# A nanobody at the helix and strand of an acylphosphatase

The target was an acylphosphatase from Actinomycetota, an enzyme that hydrolyses acyl phosphates. Its binding site spanned a helix and a neighbouring strand.

Target sequence: MLALHLTVSGRVQGVGFRWWAQNTARALGLAGRVRNLPDGRVEIIAQGEPDAVRRLLRFAIEAPTTTSRPGWVDDYDLSWPEPEPGKIGFYAG

Starting nanobody: QVQLQESGGGLVQAGGSLRLTCALSERISSFLSLGWFRQPPGKEREFVASLIVIVDVTHYTDSVKGRFTISRDNAENTLYLQMNSLKTEDTAVYYCAAAGLRASRRSGKYDYWGQGTQVTVSS

Folding the sequences together gives this model.
Amino acid sequence: MLALHLTVSGRVQGVGFRWWAQNTARALGLAGRVRNLPDGRVEIIAQGEPDAVRRLLRFAIEAPTTTSRPGWVDDYDLSWPEPEPGKIGFYAG
Amino acid sequence: QVQLQESGGGLVQAGGSLRLTCALSERISSFLSLGWFRQPPGKEREFVASLIVIVDVTHYTDSVKGRFTISRDNAENTLYLQMNSLKTEDTAVYYCAAAGLRASRRSGKYDYWGQGTQVTVSS
């Protein structure tokens, strides 16, 4: 079990990025959430199998996108928090 | 103590190629992000390229896309910058950098820096 806290900046709000993140994370079997931050960034919190978490990270920050990710990502910050037991599903909020 | 040492700089004619080498004193797997930056004469240090180690993702500043390639050799603890189709505006001191806990294109997020190697492109 690995957990990821990722914040991205760029053209990431109002472009379908949260829907892309939700669909991508669900397809990878990850639990967590994605939300717009008041400062224009997007926050992704995801947990699950380590390879799945790493794939989500790769898809979120790679350029060019291989997953039709909308907008673009200029910069990012990430950390590895403790996983939350019993967390299921991935939601946009 | 983490140490980075660049080499491979020099004088080259426009259109030419150089490969910069960065020797790291620690295993590449010890870092989240590796990068190349450059400081043109009289200007601030600027981002050139980065490699996010655990996912093997690369990023480039627009002016070098298609001409420069960042790569690494894990066995030799070495980061490379292959520079092709060099232009006079590529003239700068080039620095390699590493970050243990951050992934970023911003120089302020890198913890460890080399001393730099001069690249001079003549017309």
């Amino acid at each position: 079990m690995l957990a990821l806290h990722l914040t991205v900046s760029g053209r990431v709000q109002g472009v379908g990025f949260r829907w892309w993140a939700q669909n991508t994370a669900r397809a990878l079997g990850l639990a967590g959430r994605v939300r717009n931050l008041p400062d224009g960034r997007v926050e992704i919190i995801a947990q699950g199998e380590p390879d799945a978490v790493r794939r989500l990270l790769r898809f979120a920050i790679e350029a060019p996108t291989t997953t039709s990710r909308p907008g673009w990502v200029d910069d990012y910050d990430l950390s590895w928090p403790e996983p939350e037991p019993g967390k299921i599903g991935f939601y946009a909020g | 103590q983490v140490q980075l040492q660049e080499s491979g700089g020099g004088l080259v004619q426009a259109g030419g190629s150089l490969r910069l080498t960065c020797a790291l004193s620690e295993r590449i797997s010890s870092f989240l992000s590796l990068g190349w930056f450059r400081q043109p004469p009289g200007k601030e240090r600027e981002f050139v390229a980065s490699l996010i180690v655990i996912v093997d993702v690369t990023h480039y500043t627009d002016s070098v896309k298609g001409r420069f390639t960042i790569s690494r050799d894990n066995a030799e603890n070495t980061l490379y910058l292959q520079m092709n189709s060099l232009k006079t505006e590529d003239t700068a001191v080039y620095y390699c950098a590493a970050a243990g806990l951050r992934a970023s294109r911003r120089s302020g997020k890198y913890d460890y820096w080399g001393q730099g190697t001069q690249v001079t492109v003549s017309s």

All structures and binding effects described here came from a prediction model, not from laboratory tests. Numbering runs sequentially along each chain, without an antibody scheme.

The target's helix presented Arg54, Leu57, Arg58 and Ile61 to the binder's CDR2 loop. Its strand, including Asp75, Tyr76, Asp77 and Leu78, mainly faced CDR3. Each design made swaps in the best binder so far, called the template, and was compared with it.

## The helix face and its flanks

When it came to S50F, V55D and S104R, predicted binding got much worse, and no reliable pose emerged. The binder's Val55 had rested against the target's Arg54, Leu57 and Arg58, where aspartate may have buried a charge despite the nearby arginines. The binder also lost Ser104's hydrogen bond to target Asp75 and gained bulk at position 50, so the cause was unresolved.

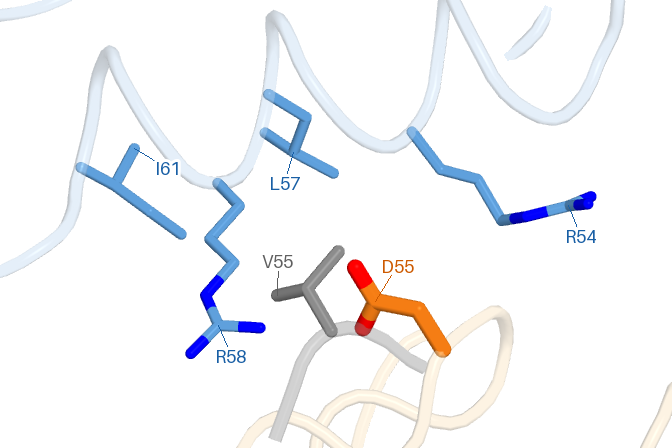
V55D beside target Arg54, Leu57, Arg58 and Ile61, with the old side chain gray, the new one orange and the target blue. In every panel, a dashed line is a polar contact in that particular model; some don't hold up in repeat predictions, and the text doesn't count them.

S30R, G100P and K109Q against the template gave roughly a tie in predicted binding. Binder positions 30 and 100 made no lasting contact before or after. Gln109 only grazed target Asp77, where lysine had formed a salt bridge, suggesting that this bridge was dispensable. The swaps were not kept.

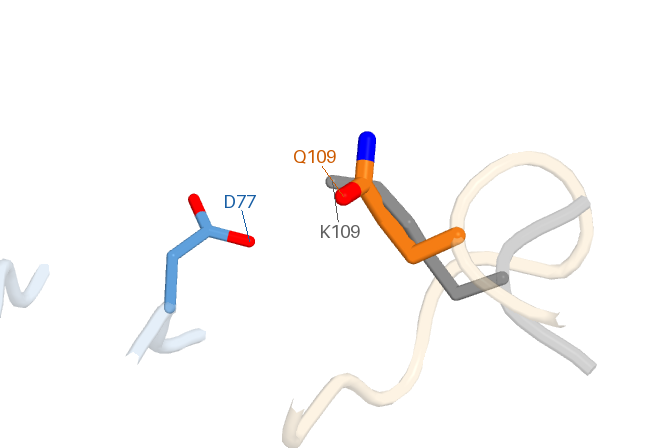
K109Q beside target Asp77.

I54V and V55I rendered the binder less sticky in the prediction, with no dependable pose. Binder Ile54 had lain against target Trp80, and binder Val55 against the helix. Removing a carbon from one and adding it to the other preserved their hydrophobic character, and the contacts did not explain the loss.

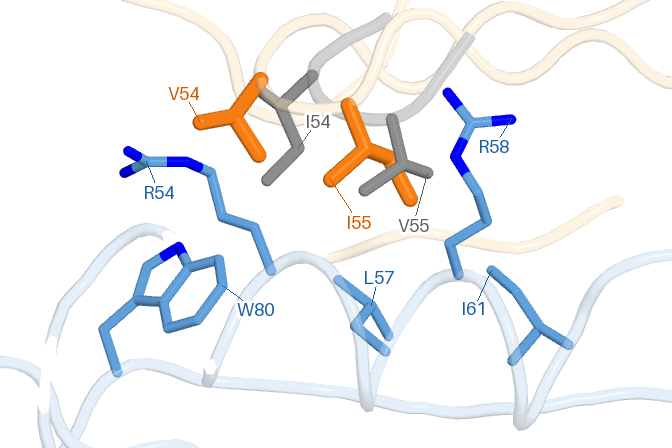
V55I and I54V with target Arg54, Leu57, Arg58, Ile61 and Trp80.

The computed affinity of the V57F and K109R variant came out behind, and its placement was uncertain. Binder Val57 had fitted against target Arg58, Ile61 and Glu62. Since arginine preserved the charge at binder position 109, crowding by the phenyl ring seemed the likelier cause.

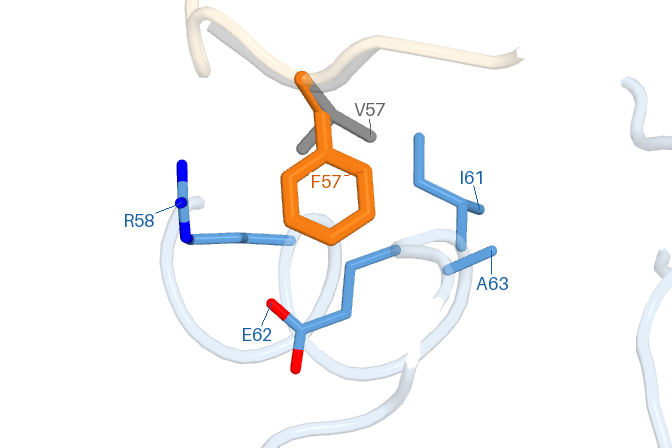
V57F, laid onto the earlier pose, with target Arg58, Ile61, Glu62 and Ala63.

## Around the target's Tyr76

For L32V, I52T and R105L, the model expected binding to rise sharply. Binder Thr52 retained isoleucine's contact with target Ile61 and hydrogen-bonded to target Tyr76, which binder His59 released. Binder Leu105 kept arginine's backbone bond to target Asp75, packed against Asp75 and Tyr76, and paired its backbone with the latter's.

The smaller binder Val32 only brushed target Leu78, but binder Ala103 gained a backbone bond to that residue. Closer pairing with the strand plausibly helped, although no swap could be credited alone. This design became the template.

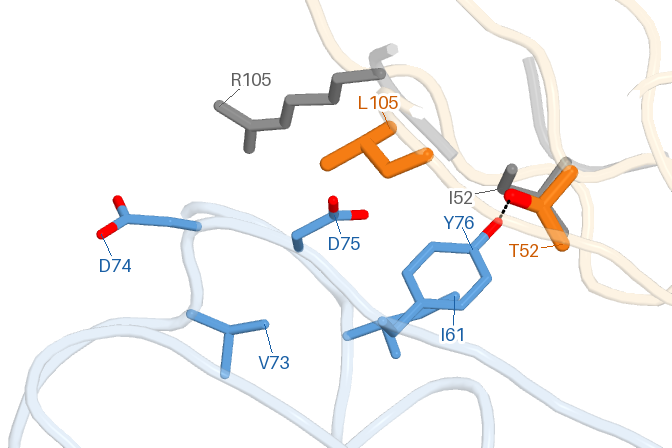
R105L and I52T with target Ile61, Asp75 and Tyr76.

The V55L, R102Q and S104T variant was predicted to be a far weaker binder and had no settled pose. Binder Arg102 and Ser104 had only skimmed the strand, whereas Val55 sat firmly on the helix. Leucine, which branches farther from the backbone, may have fitted poorly there.

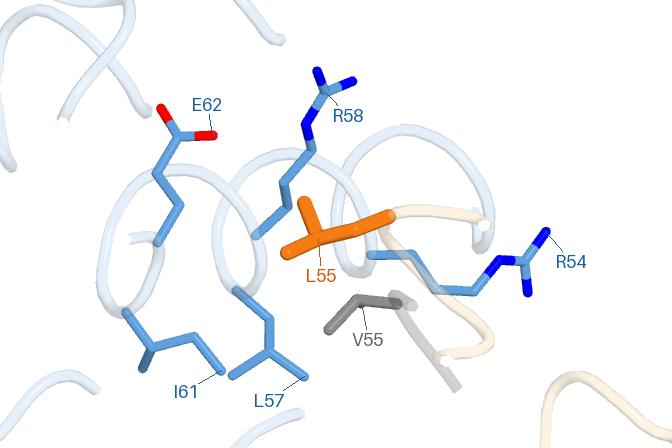
V55L with target Arg54, Leu57, Arg58, Ile61 and Glu62.

With V55T and L105M, modelled binding got much worse and the pose became unreliable. Threonine put a hydroxyl in place of a valine methyl facing the helix, while flexible methionine replaced the leucine on target Asp75 and Tyr76. Either could have loosened the packing.

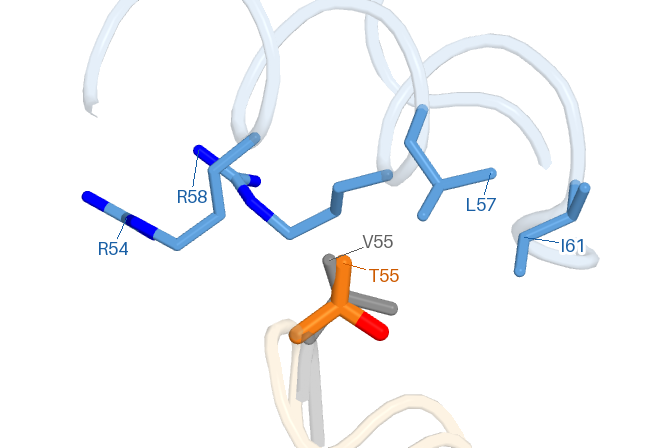
V55T with target Arg54, Leu57, Arg58 and Ile61.

Between S104D with L105A and the template, the predicted advantage lay heavily with the template, and the variant could not be placed reliably. Alanine removed most of binder Leu105's packing surface. The new aspartate probably also met repulsion from target Asp75 and Asp77, which serine had lightly touched.

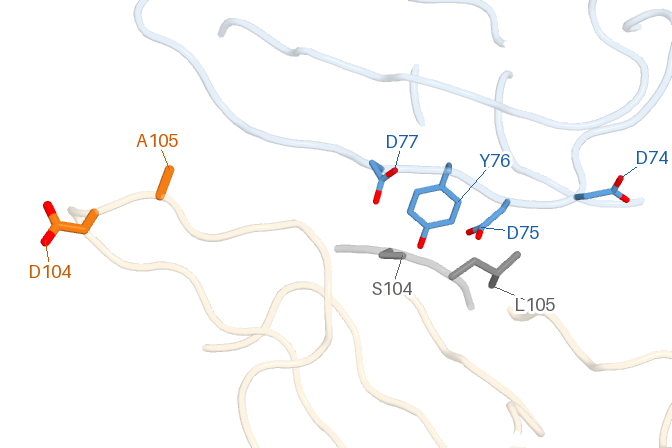
L105A and S104D, laid onto the earlier pose, with target Asp74 through Asp77.

V57R, L105F and R106P made the binder far less sticky in the model, leaving no credible pose. Binder Arg106 had hydrogen-bonded to target Asp75 through its backbone, and proline has no amide hydrogen to donate. The new arginine also risked repelling target Arg58, and phenylalanine may have overfilled leucine's place.

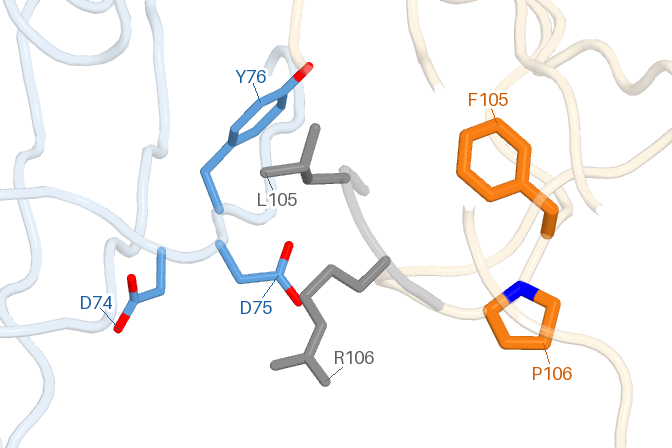
L105F and R106P, laid onto the earlier pose, with target Asp74, Asp75 and Tyr76.

## The strand and its acidic residues

The predicted affinity of the R102Y, A103D and S104N variant fell far behind, without a stable placement. Binder Ala103 had packed and backbone-bonded against target Leu78, an unpromising neighbour for a carboxylate. The other swaps altered residues with only glancing contacts, and their share was unknown.

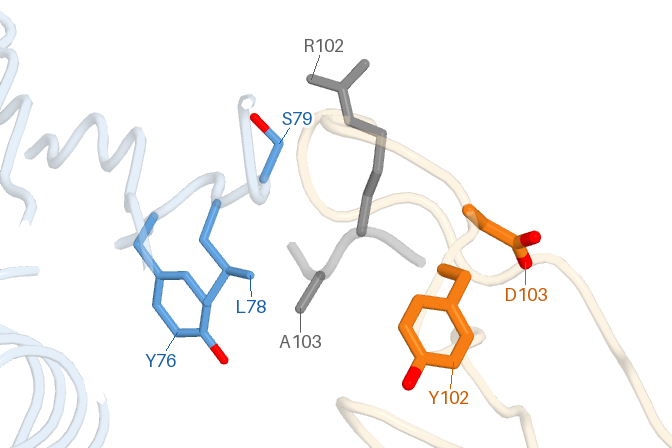
R102Y and A103D, laid onto the earlier pose, with target Tyr76, Leu78 and Ser79.

For V55D and L105Y, the model expected binding to fall steeply and offered no trustworthy pose. Both swaps replaced aliphatic packing residues, putting a charge against the helix and a bulky phenol against the strand. Either mismatch might have been enough.

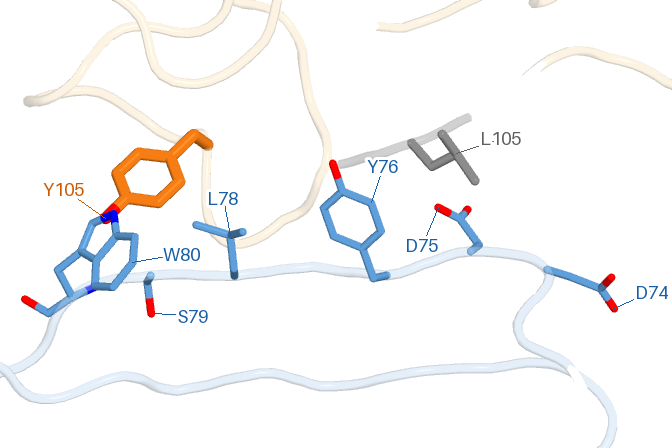
L105Y with target Asp75, Tyr76, Leu78 and Trp80.

The S33N and A103G variant was a stronger binder in the prediction and became the template. Binder Asn33 hydrogen-bonded to target Tyr76, which serine had scarcely reached. Gly103 gave up alanine's packing on target Leu78 but preserved the backbone bond.

The loop appeared to resettle. Binder Ser104 bonded to the backbone of target Tyr76 as Leu105 let go of it, and binder Arg106 traded its backbone bond for salt bridges with target Asp75 and Asp77.

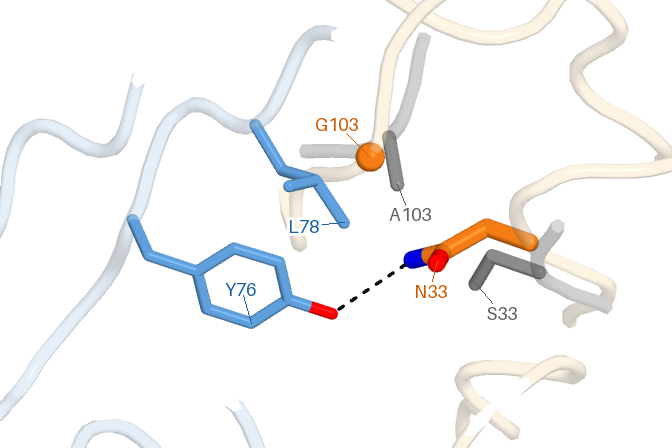
A103G and S33N with target Tyr76 and Leu78.

As for T52V, G103V and R106D, predicted binding got much worse, with no clear pose. Valine removed the hydroxyl linking binder position 52 to target Tyr76 and added bulk at position 103, close to the strand. Aspartate reversed a charge facing target Asp75 and Asp77. Each was a plausible liability.

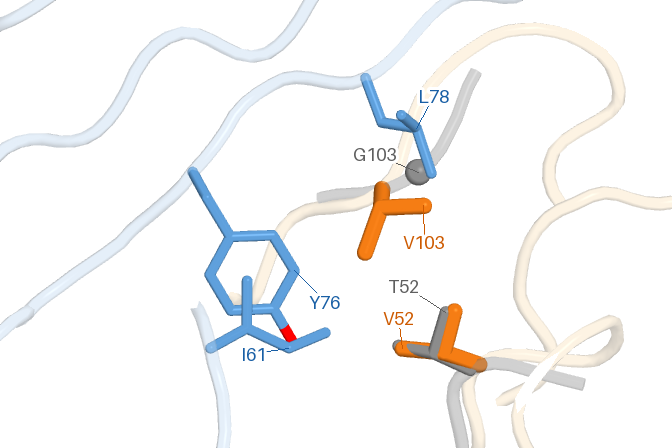
G103V and T52V with target Ile61, Tyr76 and Leu78.

## Across helix and strand

I54V, V55I and G108E against the template gave the predicted advantage to the variant, which was carried forward. Binder Val54 still packed on target Arg54 and Trp80. Binder Ile55 extended valine's helix contacts to target Ile61 and restored a backbone hydrogen bond to target Arg58. Meanwhile, binder Thr52 and Val57 left Ile61, and binder Arg106 lost its bridge to target Asp77.

Binder Glu108, like the glycine before it, made no persistent contact. Because I54V and V55I had fared worse earlier, their value apparently depended on the intervening swaps or on Glu108.

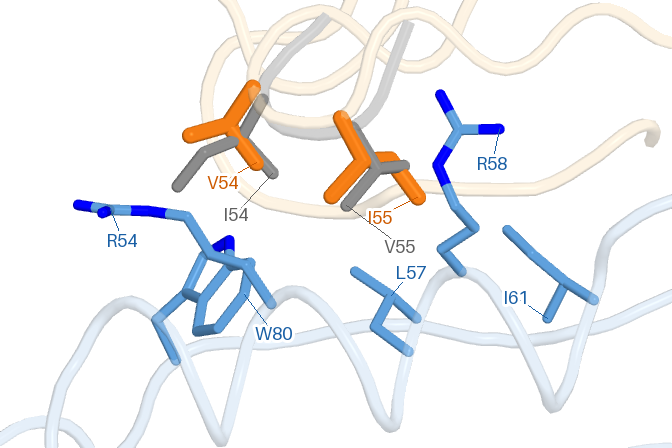
V55I and I54V with target Arg54, Leu57, Arg58, Ile61 and Trp80.

N33R, S50T and S104A left the binder much less sticky by prediction, and its pose was indeterminate. Long arginine replaced the asparagine bonded to target Tyr76, and threonine added a methyl nearby. Alanine removed binder Ser104's hydroxyl, which had probably supported its bonds to target Asp75 and the Tyr76 backbone.

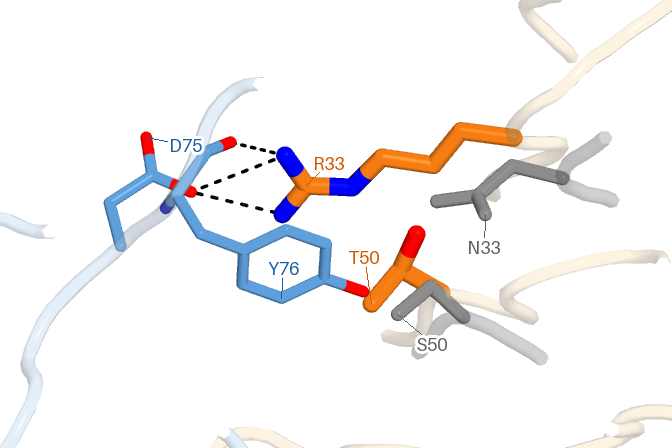
N33R and S50T with target Asp75 and Tyr76.

The computed affinity of the L101W and R106N variant came out about even, so the template stayed. Tryptophan, like leucine, merely skirted target Leu78 and Ser79. Asparagine gave up arginine's packing and salt bridge with target Asp75, suggesting that positive charge was optional at binder position 106.

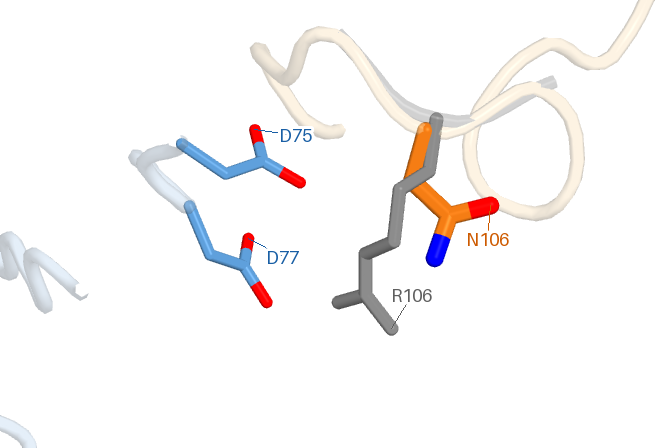
R106N with target Asp75 and Asp77.

For H59Y, L105P and K109I, the model expected a large fall in binding and found no convincing pose. Proline could not donate binder Leu105's backbone bond to target Asp75, and tyrosine may have disrupted binder His59's bond to the backbone of target Ile61. Losing the lysine bridge to target Asp77 had been tolerated before.

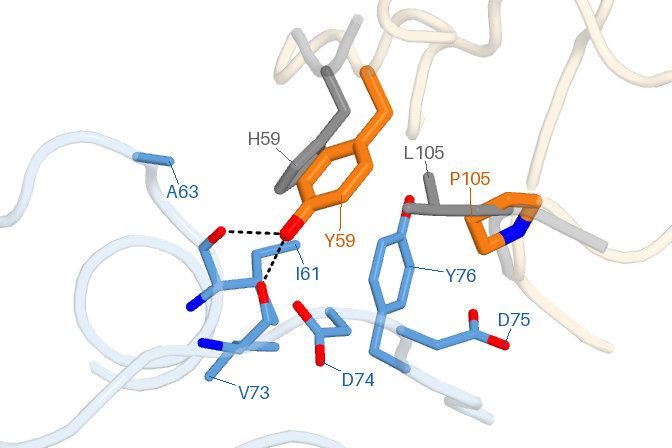
L105P and H59Y with target Ile61, Asp75 and Tyr76.

The H59V, R102F and G103V variant was predicted to be a far weaker binder, with an unresolved pose. Valine lacked histidine's side-chain donor for target Ile61, and phenylalanine removed a salt bridge that binder Arg102 had by then formed with target Asp77. Valine at binder position 103 may again have crowded the strand.

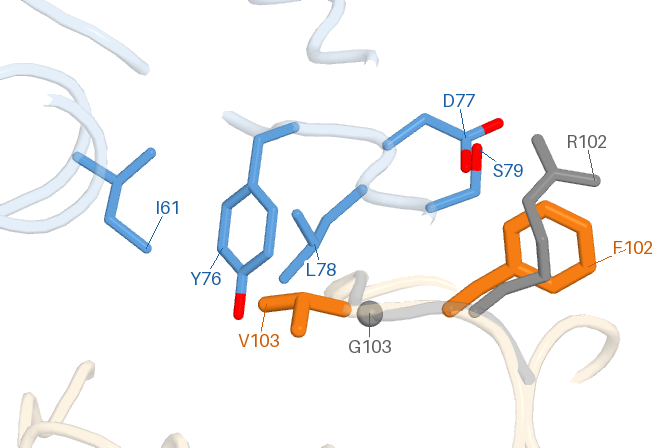
G103V and R102F, laid onto the earlier pose, with target Ile61, Tyr76, Asp77 and Leu78.

## The interface as a whole

The best design carried L32V, S33N, I52T, I54V, V55I, A103G, R105L and G108E. It had a confidently modelled interface and was predicted to bind far better than the starting nanobody.

Final sequence: QVQLQESGGGLVQAGGSLRLTCALSERISSFVNLGWFRQPPGKEREFVASLTVVIDVTHYTDSVKGRFTISRDNAENTLYLQMNSLKTEDTAVYYCAAAGLRGSLRSEKYDYWGQGTQVTVSS

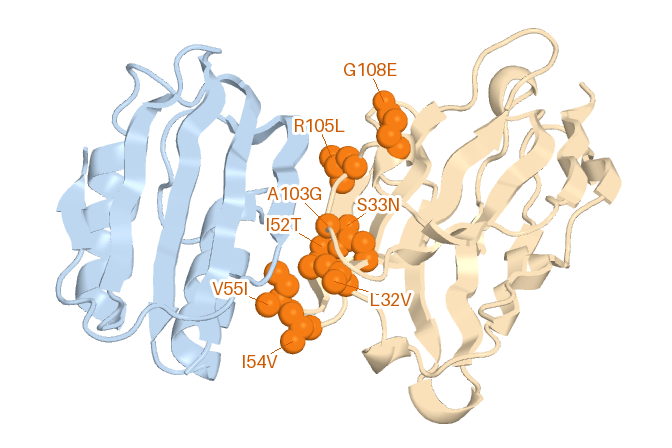
The final complex, with the target pale blue, the binder pale orange and the side chains changed from the start as orange spheres.

Against the target's helix and Trp80, the predictions favored branched aliphatic side chains at binder positions 54, 55 and 57, with His59 bonding to the backbone of target Ile61. Around target Tyr76, they favored compact polar partners in binder Asn33, Thr52 and Ser104. Along the strand, they favored glycine or alanine at binder position 103 and leucine at 105, with backbones free to hydrogen-bond.

The salt bridges from binder positions 106 and 109 each appeared expendable. The predictions disfavored designs with acidic residues at binder positions 55, 103, 104 or 106, proline at 105 or 106, or bulky side chains at 57, 103 or 105. Because swaps always came in groups, these preferences remained inferences about combinations.